The target is an ImmA/IrrE family metallo-endopeptidase from Enterococcus diestrammenae.

Target sequence: MDAERLMSQYPELEYKFEPLMPEVQKGLIIDQVVYLNPDQRSEELTCTVAEEISHYLTSSGDITDLKKQEARKQEAKARRFAATMLIKPEDFIEIHKEGLDALWECAAHLEVTEEVLRTAIAEYSRKFPRGLTYGGYVMFFRPNGTISMLQPF

Starting minibinder: MSEEREKFDEKDIEKALEKIKKNGLIKLRPDSPKDIEDGLEQIKNYLRDQSQEELYLILKKILN

In silico complex, binder last:
Amino acid sequence: MDAERLMSQYPELEYKFEPLMPEVQKGLIIDQVVYLNPDQRSEELTCTVAEEISHYLTSSGDITDLKKQEARKQEAKARRFAATMLIKPEDFIEIHKEGLDALWECAAHLEVTEEVLRTAIAEYSRKFPRGLTYGGYVMFFRPNGTISMLQPF
Amino acid sequence: MSEEREKFDEKDIEKALEKIKKNGLIKLRPDSPKDIEDGLEQIKNYLRDQSQEELYLILKKILN
């Protein structure tokens, strides 16, 4: 999934590249306008778009004008949601079938950052602590970013 | 054994776990013996959660 395809799934949001954003800021959503730092790698931009969309989807609508601390807690929540939006169960089967074992190699193949992939694995481990059955596999996720695969049929 | 019909017990689960361990199941960054043990424990719990009918089918394939 790339950033442009992801944006097309949420056309109610307006997307603007803002070259004057601080270098450390990757994205920001205000109302329904997603502001994006253009100085990002392709896979990083995709993650930023997913995070901002996830913030939009998971926010109560009672925003916010709040302390920076509360905004960071909401951003962390949006990051967890975004990681599972970008990485689906079939992606783990794909990297398994491709024989990809290292985190960096899998992240590159899935066109995400290693941090996003690790976040996704951790979130899957919380949601499916006893395993996830999909596509003829059972997948076991651990909080440290490791996965076990079993093909019972 | 004469009662191999659909009765798999904890001994059979342990045999299956040993075969699974030898096949190299940890996909991403199995960096330590602890990661291997944690993965095997998850698989053991999964097997214990199955109905006897499902467990029979799974173990028959693994132990085959």

Every structure and binding outcome described here is computed rather than measured.

## Step 1: Positions 27 and 61

The binder's strand residue K27 touches the target's H96, salt-bridges to D101 and makes a backbone hydrogen bond with I147. Its third-helix K61 rests on the target's P152 and F153. Does K27S+K61T improve predicted binding, or is it a liability?

Neither; it's neutral, so the starting design remains the running best. S27 keeps only H96, and T61 merely grazes P152. Apparently neither lysine is essential.

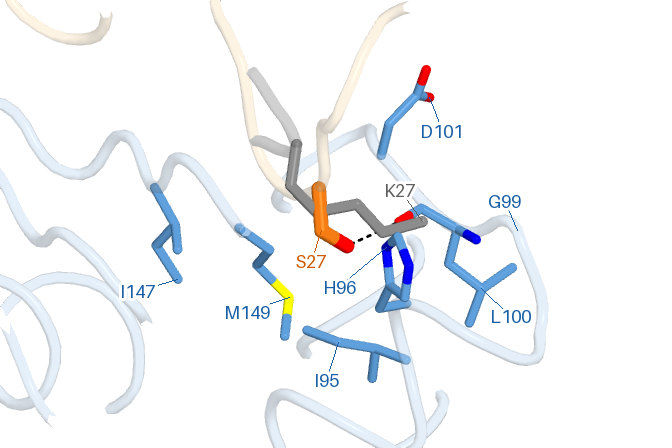
K27S near the target's H96, D101 and I147, with the old side chain gray, the new one orange and target residues blue. Throughout, dashed lines are the polar contacts of just the one model drawn; the text goes by what most predictions agree on, which may be fewer bonds.

## Step 2: Positions 27 and 45

Again the binder's K27 bridges to the target's D101, while N45, in its second helix, only brushes the target's R130. Where does K27A+N45E stand against the running best in predicted binding?

Level with it, so we keep neither mutation. A27 retains the target's H96 and the I147 backbone bond and adds M149; E45 finds no steady partner. The salt bridge again looks dispensable.

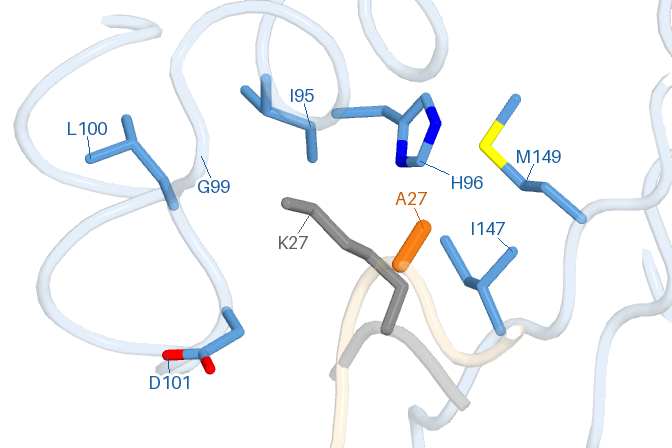
K27A beside the target's H96, D101, I147 and M149.

## Step 3: Positions 43 and 57

The binder's second-helix I43 lies against the target's F140, and its third-helix L57 makes no lasting target contact. Which way does predicted affinity move with I43E+L57V?

Downward. E43 still touches F140 and gains a salt bridge to the target's R142, but the binder shifts: its D35 loses the target's N144, and its Q42 loses R142. A charge may suit this aromatic surface poorly, though V57 could also disturb the binder's own packing.

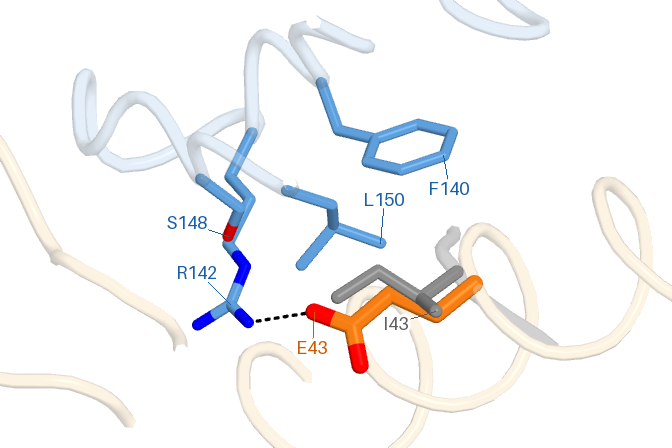
I43E with the target's F140 and R142.

## Step 4: Positions 20 and 57

I20, in the binder's first helix, leans on the target's L150, while the binder's L57 stays off the interface. Does I20T+L57M help predicted binding or hurt it?

It hurts. T20 hardly reaches L150, and M57 gains no steady contact. A smaller, polar side chain probably weakens the hydrophobic pairing, but both losing steps so far also change L57, so the blame is uncertain.

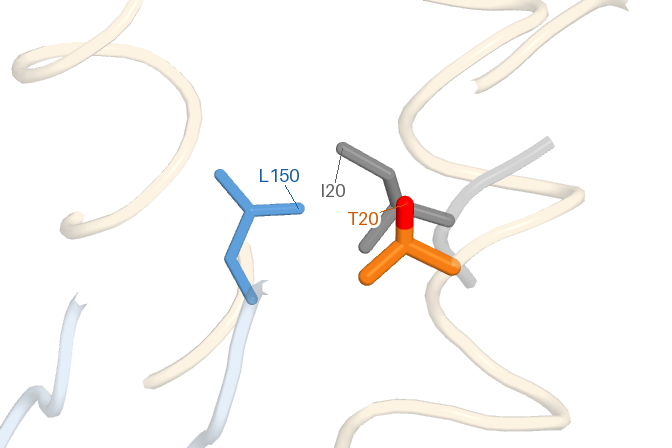
I20T next to the target's L150.

## Step 5: Positions 27 and 46

We return to the binder's K27, by the target's H96 and D101. The binder's second-helix Y46 covers the target's V138, F140 and L150. Where does K27R+Y46W rank in predicted binding?

Ahead, and it becomes the running best. R27 gives up the salt bridge but hydrogen-bonds to the target's H96 and touches M149. W46 keeps V138 and F140, trading L150 for P152 and F153. Its broader ring plausibly spans this nonpolar patch better, although either mutation could supply the gain.

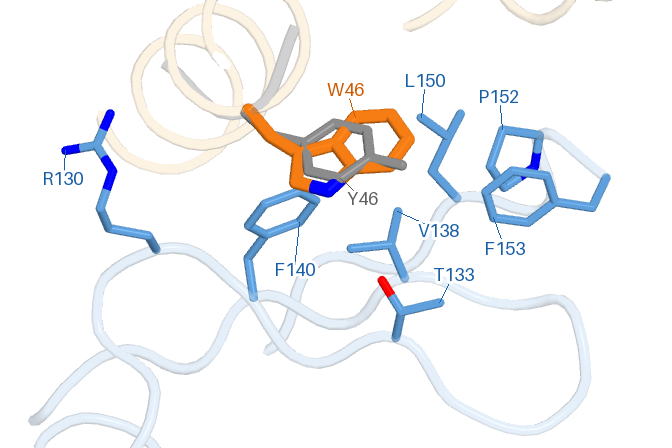
Y46W among the target's V138, F140, L150, P152 and F153.

## Step 6: Positions 25 and 46

The binder's loop residue L25 now just skims the target's S148, M149 and L150, while W46 spans V138, F140, P152 and F153. Which direction does predicted affinity take with L25F+W46F?

Downward. F25 settles against the target's S148 and makes a backbone bond with M149, but F46 reaches only V138 and F140. The smaller ring's lost coverage may matter, though the two effects are not separated.

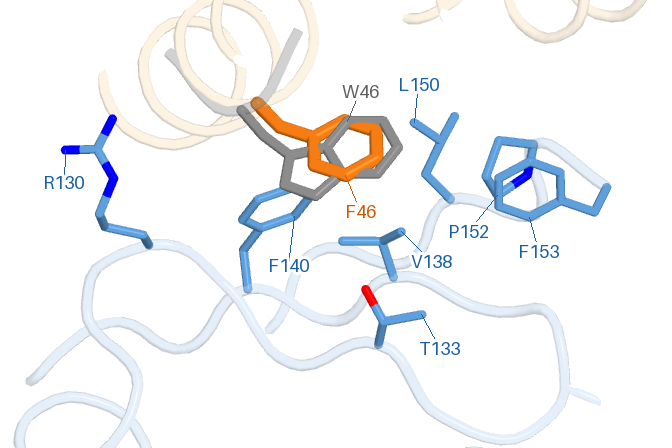
W46F with the target's V138, F140, P152 and F153.

## Step 7: Positions 25 and 61

The binder's L25 still only skims the target's strand, and its K61 lies on the target's terminal F153, hydrogen-bonding to that backbone. Is L25W+K61L a predicted improvement or a liability?

A liability. W25 makes a backbone bond with the target's M149, but its ring finds no firm seat. L61 cannot supply lysine's hydrogen bond, and the binder's W46 also loses F153. A looser hold on the target's tail may be the cost.

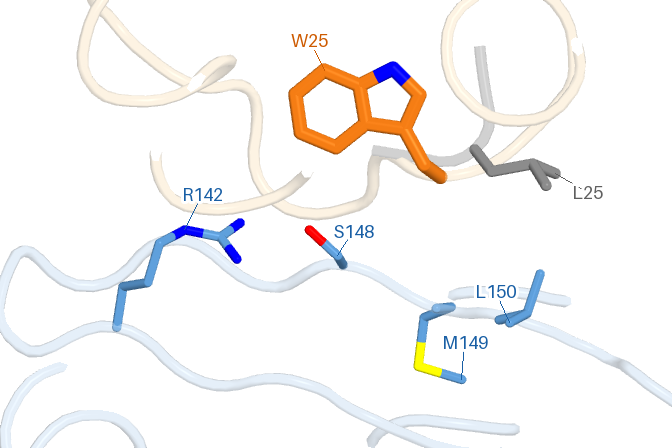
L25W near the target's S148, M149 and L150.

## Step 8: Positions 38 and 49

In the binder's second helix, D38 barely meets the target's R142, and D49 forms a salt bridge with R130. Where does D38E+D49N stand in predicted binding?

Far behind the running best. The prediction cannot place this variant reliably, so there are no new contacts to read. Removing the charge opposite R130 is a reasonable suspect, but this step alone cannot establish it.

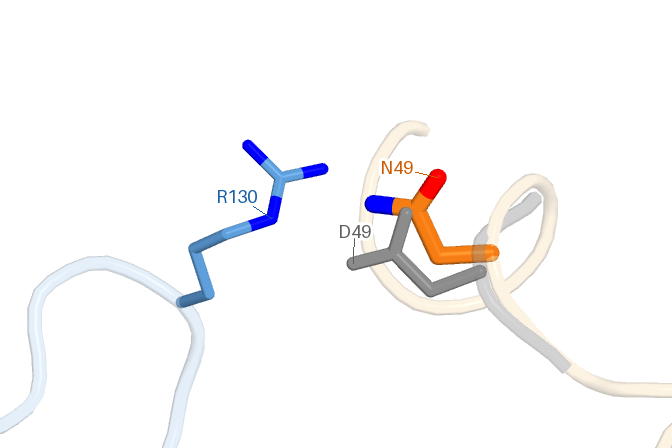
D49N by the target's R130, with the variant laid onto the earlier design's pose.

## Step 9: Positions 25 and 29

The binder's L25 remains loosely engaged near the target's S148. Its loop residue R29 holds the target's D101 through a salt bridge and a backbone bond. Which way does predicted affinity move with L25F+R29F?

Sharply upward, and both mutations join the new running best. F25 rests on the target's S148, while F29 leaves D101 for a largely hydrophobic pocket of A102, L103, C106, I121 and I147. The binder's I26 gains the target's Y137, and its L28 trades C106 for H96 and M149. Burying a ring in that pocket is the likeliest explanation, though F25 may contribute.

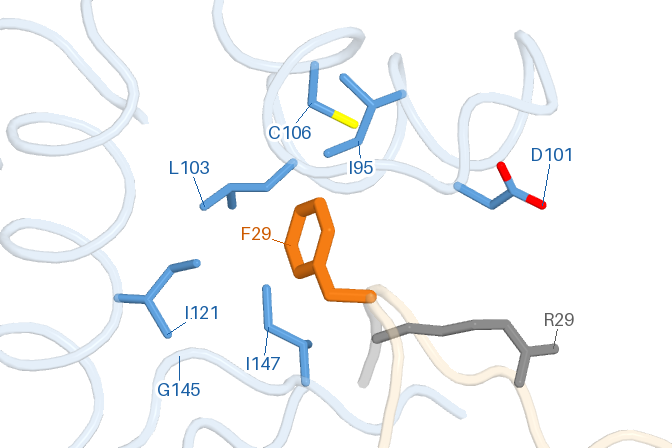
R29F among the target's D101, L103, C106, I121 and I147.

## Step 10: Positions 28 and 46

The binder's strand residue L28 nestles against the target's I95, H96, I147 and M149, and W46 still reaches P152 and F153. Does L28I+W46F improve predicted binding, or is it a liability?

It's a liability. I28 loses the target's H96, F46 loses P152 and F153, and the binder's F29 slips off I147. Isoleucine branches closer to the backbone than leucine and may fit less well here.

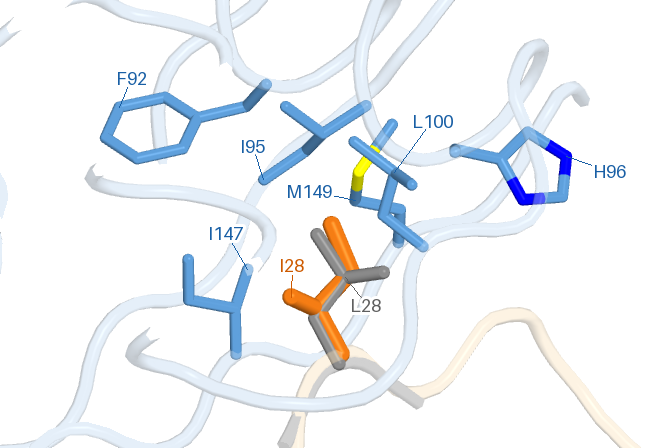
L28I with the target's I95, H96, I147 and M149.

## Step 11: Positions 38 and 46

The binder's D38 is barely in reach of the target's R142, and W46 covers the patch from V138 to F153. Where does D38E+W46F fall in predicted binding?

Level with the running best, which stays. The longer E38 lies against R142, and F46 holds the target's V138, F140 and F153. Phenylalanine can evidently serve here, and tolerance of E38 points toward D49N as the trouble in step 8.

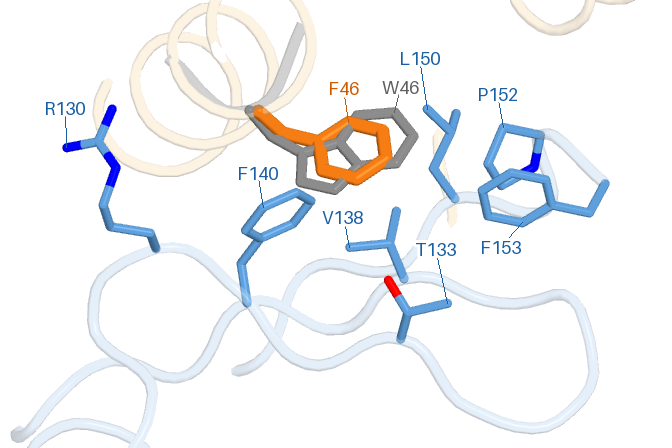
W46F beside the target's V138, F140, P152 and F153.

## Step 12: Positions 28 and 54

The binder's L28 sits among the target's I95, H96, I147 and M149; its third-helix E54 has no steady target partner. Which direction does predicted affinity move with L28I+E54K?

Steeply downward. I28 keeps only its backbone bond to I147, and K54 makes no lasting contact. Both L28I variants fall behind, suggesting that leucine's shape matters, but the charge reversal may deepen this loss.

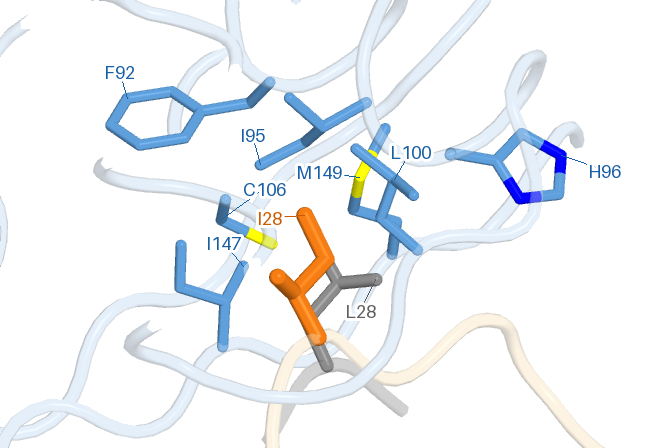
L28I amid the target's I95, H96, I147 and M149.

## Step 13: Positions 24 and 26

The binder's loop residue G24 grazes the target's M149 and L150. Its strand residue I26 touches H96, Y137 and M149, with a backbone bond to the last. Does G24W+I26Y help or hinder predicted binding?

It hinders it. Y26 keeps all those partners and W24 adds the target's Q151, so the contacts do not explain the drop. Perhaps the loop needs a backbone shape that glycine adopts easily.

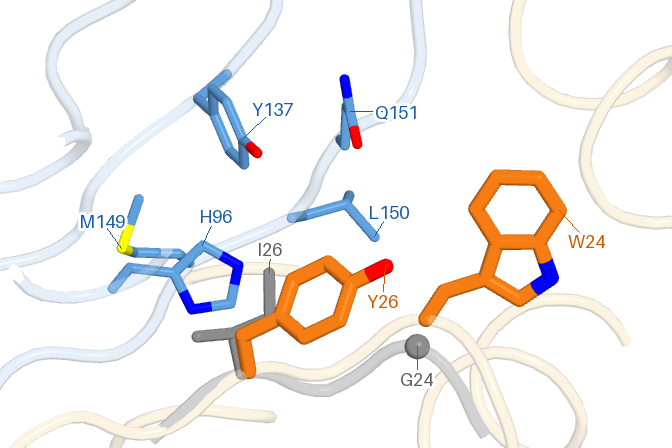
G24W+I26Y with the target's H96, Y137, M149 and Q151.

## Step 14: Positions 31 and 38

The binder's loop residue D31 only brushes the target's R142 and T146, and D38 likewise brushes R142. Where does D31N+D38E stand in predicted binding?

Level, and we leave both behind. N31 hydrogen-bonds to R142 and E38 rests against it, while the binder's L28 and F29 gain the target's F92 and L117, respectively. Extra contacts need not bring an advantage; polar ones may merely replace interactions with water.

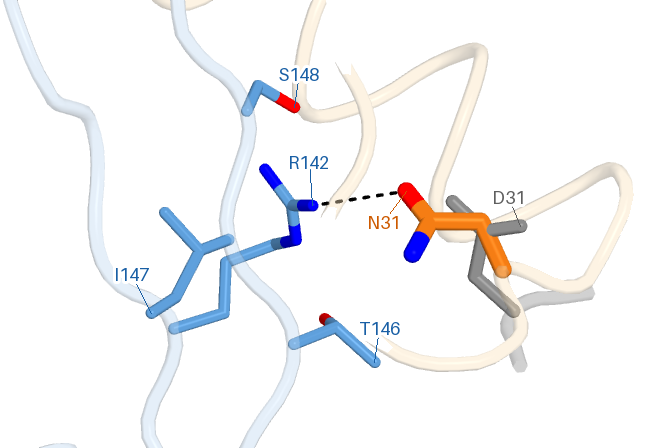
D31N near the target's R142 and T146.

## Step 15: Positions 30 and 58

The binder's loop residue P30 lightly touches the target's D101 and T146, and its third-helix I58 lies on P152 and F153. Which way does predicted affinity go with P30S+I58L?

Nowhere; it stays put, as does the running best. S30 meets T146 and L58 keeps both partners, though the binder's K61 loses its hydrogen bond to F153. The target's tail seems to accept either branched hydrophobic shape.

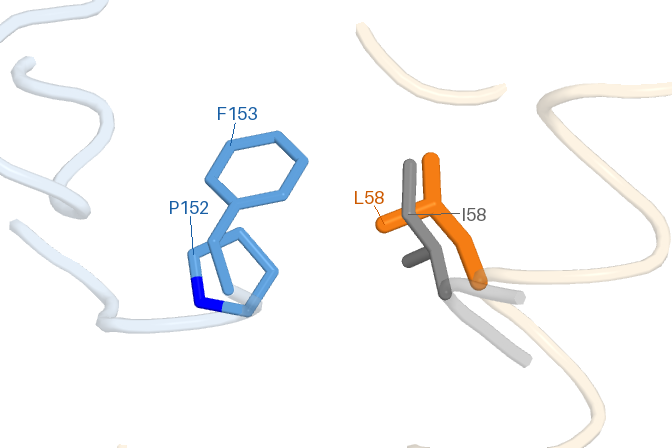
I58L against the target's P152 and F153.

## Step 16: Positions 26 and 46

The binder's I26 contacts the target's H96, Y137 and M149, and W46 extends to P152 and F153. Is I26V+W46F a predicted gain or a liability?

Neither, so nothing is carried forward. V26 loses Y137 but keeps H96 and the backbone bond to M149. F46 holds only the target's V138 and F140, as in step 6, so that shorter reach cannot always be costly.

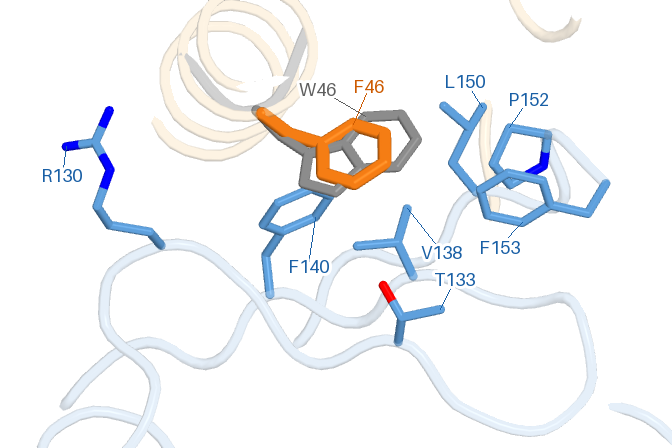
W46F by the target's V138, F140, P152 and F153.

## Step 17: Positions 24 and 45

The binder's G24 skims the target's M149 and L150, and its N45 skims R130. Where does G24N+N45S rank in predicted binding?

Behind the running best. N24 touches just as lightly and S45 has no steady partner, so the contacts explain little. Both variants replacing G24 lose ground, whereas a change at N45 is tolerated in step 2, hinting that the glycine matters.

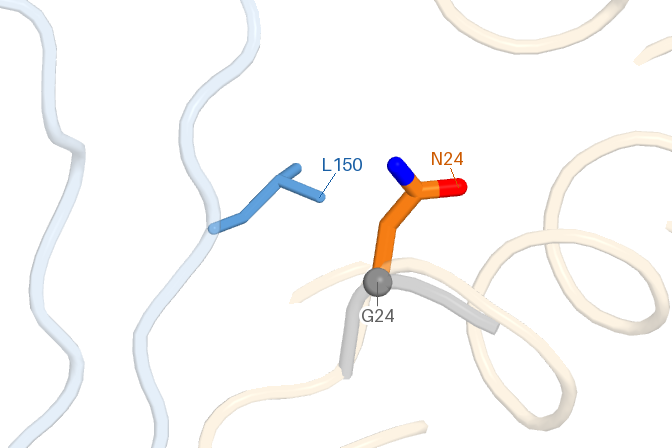
G24N near the target's L150.

## Step 18: Positions 29 and 39

The binder's F29 fills the pocket around the target's L103, C106 and I121, while its second-helix G39 barely meets R142 and S148. Which direction does predicted affinity move with F29T+G39S?

Far downward. T29 retains only L103 from the pocket and makes a backbone bond with the target's D101. S39 hydrogen-bonds to R142 and S148, yet the variant still suffers. Emptying the pocket is the probable cause, consistent with step 9, although serine could also crowd the interface.

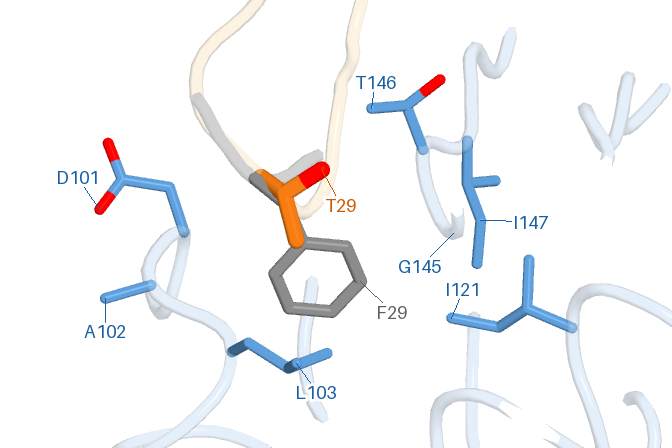
F29T with the target's D101, A102, L103, I121 and I147.

## What does this target want?

The best design comes from step 9 and carries L25F+K27R+R29F+Y46W. It is predicted to bind far better than the start, with a confidently modelled interface.

Final sequence: MSEEREKFDEKDIEKALEKIKKNGFIRLFPDSPKDIEDGLEQIKNWLRDQSQEELYLILKKILN

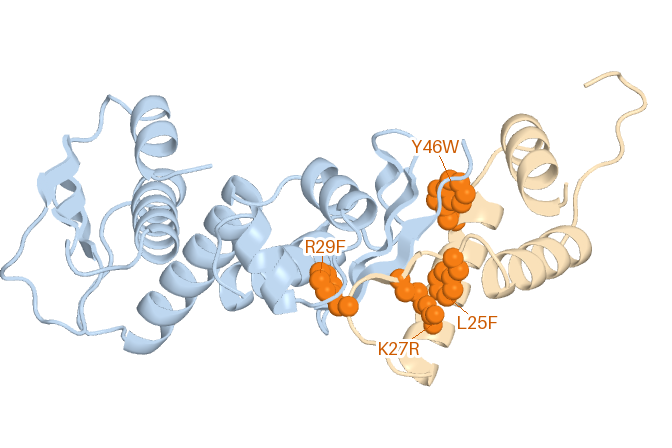
The final complex, with the target pale blue, the binder pale orange and side chains that differ from the start as orange spheres.

The predictions favor a binder strand whose backbone pairs with the target's I147 and M149, with a hydrophobic residue at binder position 26 and leucine at 28. Above all, they favor phenylalanine at 29, filling the pocket around the target's L103, C106 and I121. Position 27 tolerates varied side chains, and salt bridges to the target's D101 appear expendable.

Along the helices, they favor an aromatic at binder position 46, tryptophan or possibly phenylalanine, over the target's V138 and F140. Hydrophobic residues at 20, 43 and 58 cover the target's L150, F140 and P152–F153, respectively. The binder's D49 appears worth keeping opposite R130, while its D35 and Q42 supply hydrogen bonds to the target's N144 and to F141 and R142.

Since every step pairs two mutations, the cautions are inferences. The predictions argue against a small polar residue at binder position 29, isoleucine at 28, a charge at 43, loss of the charge at 49, and replacing G24 or L57.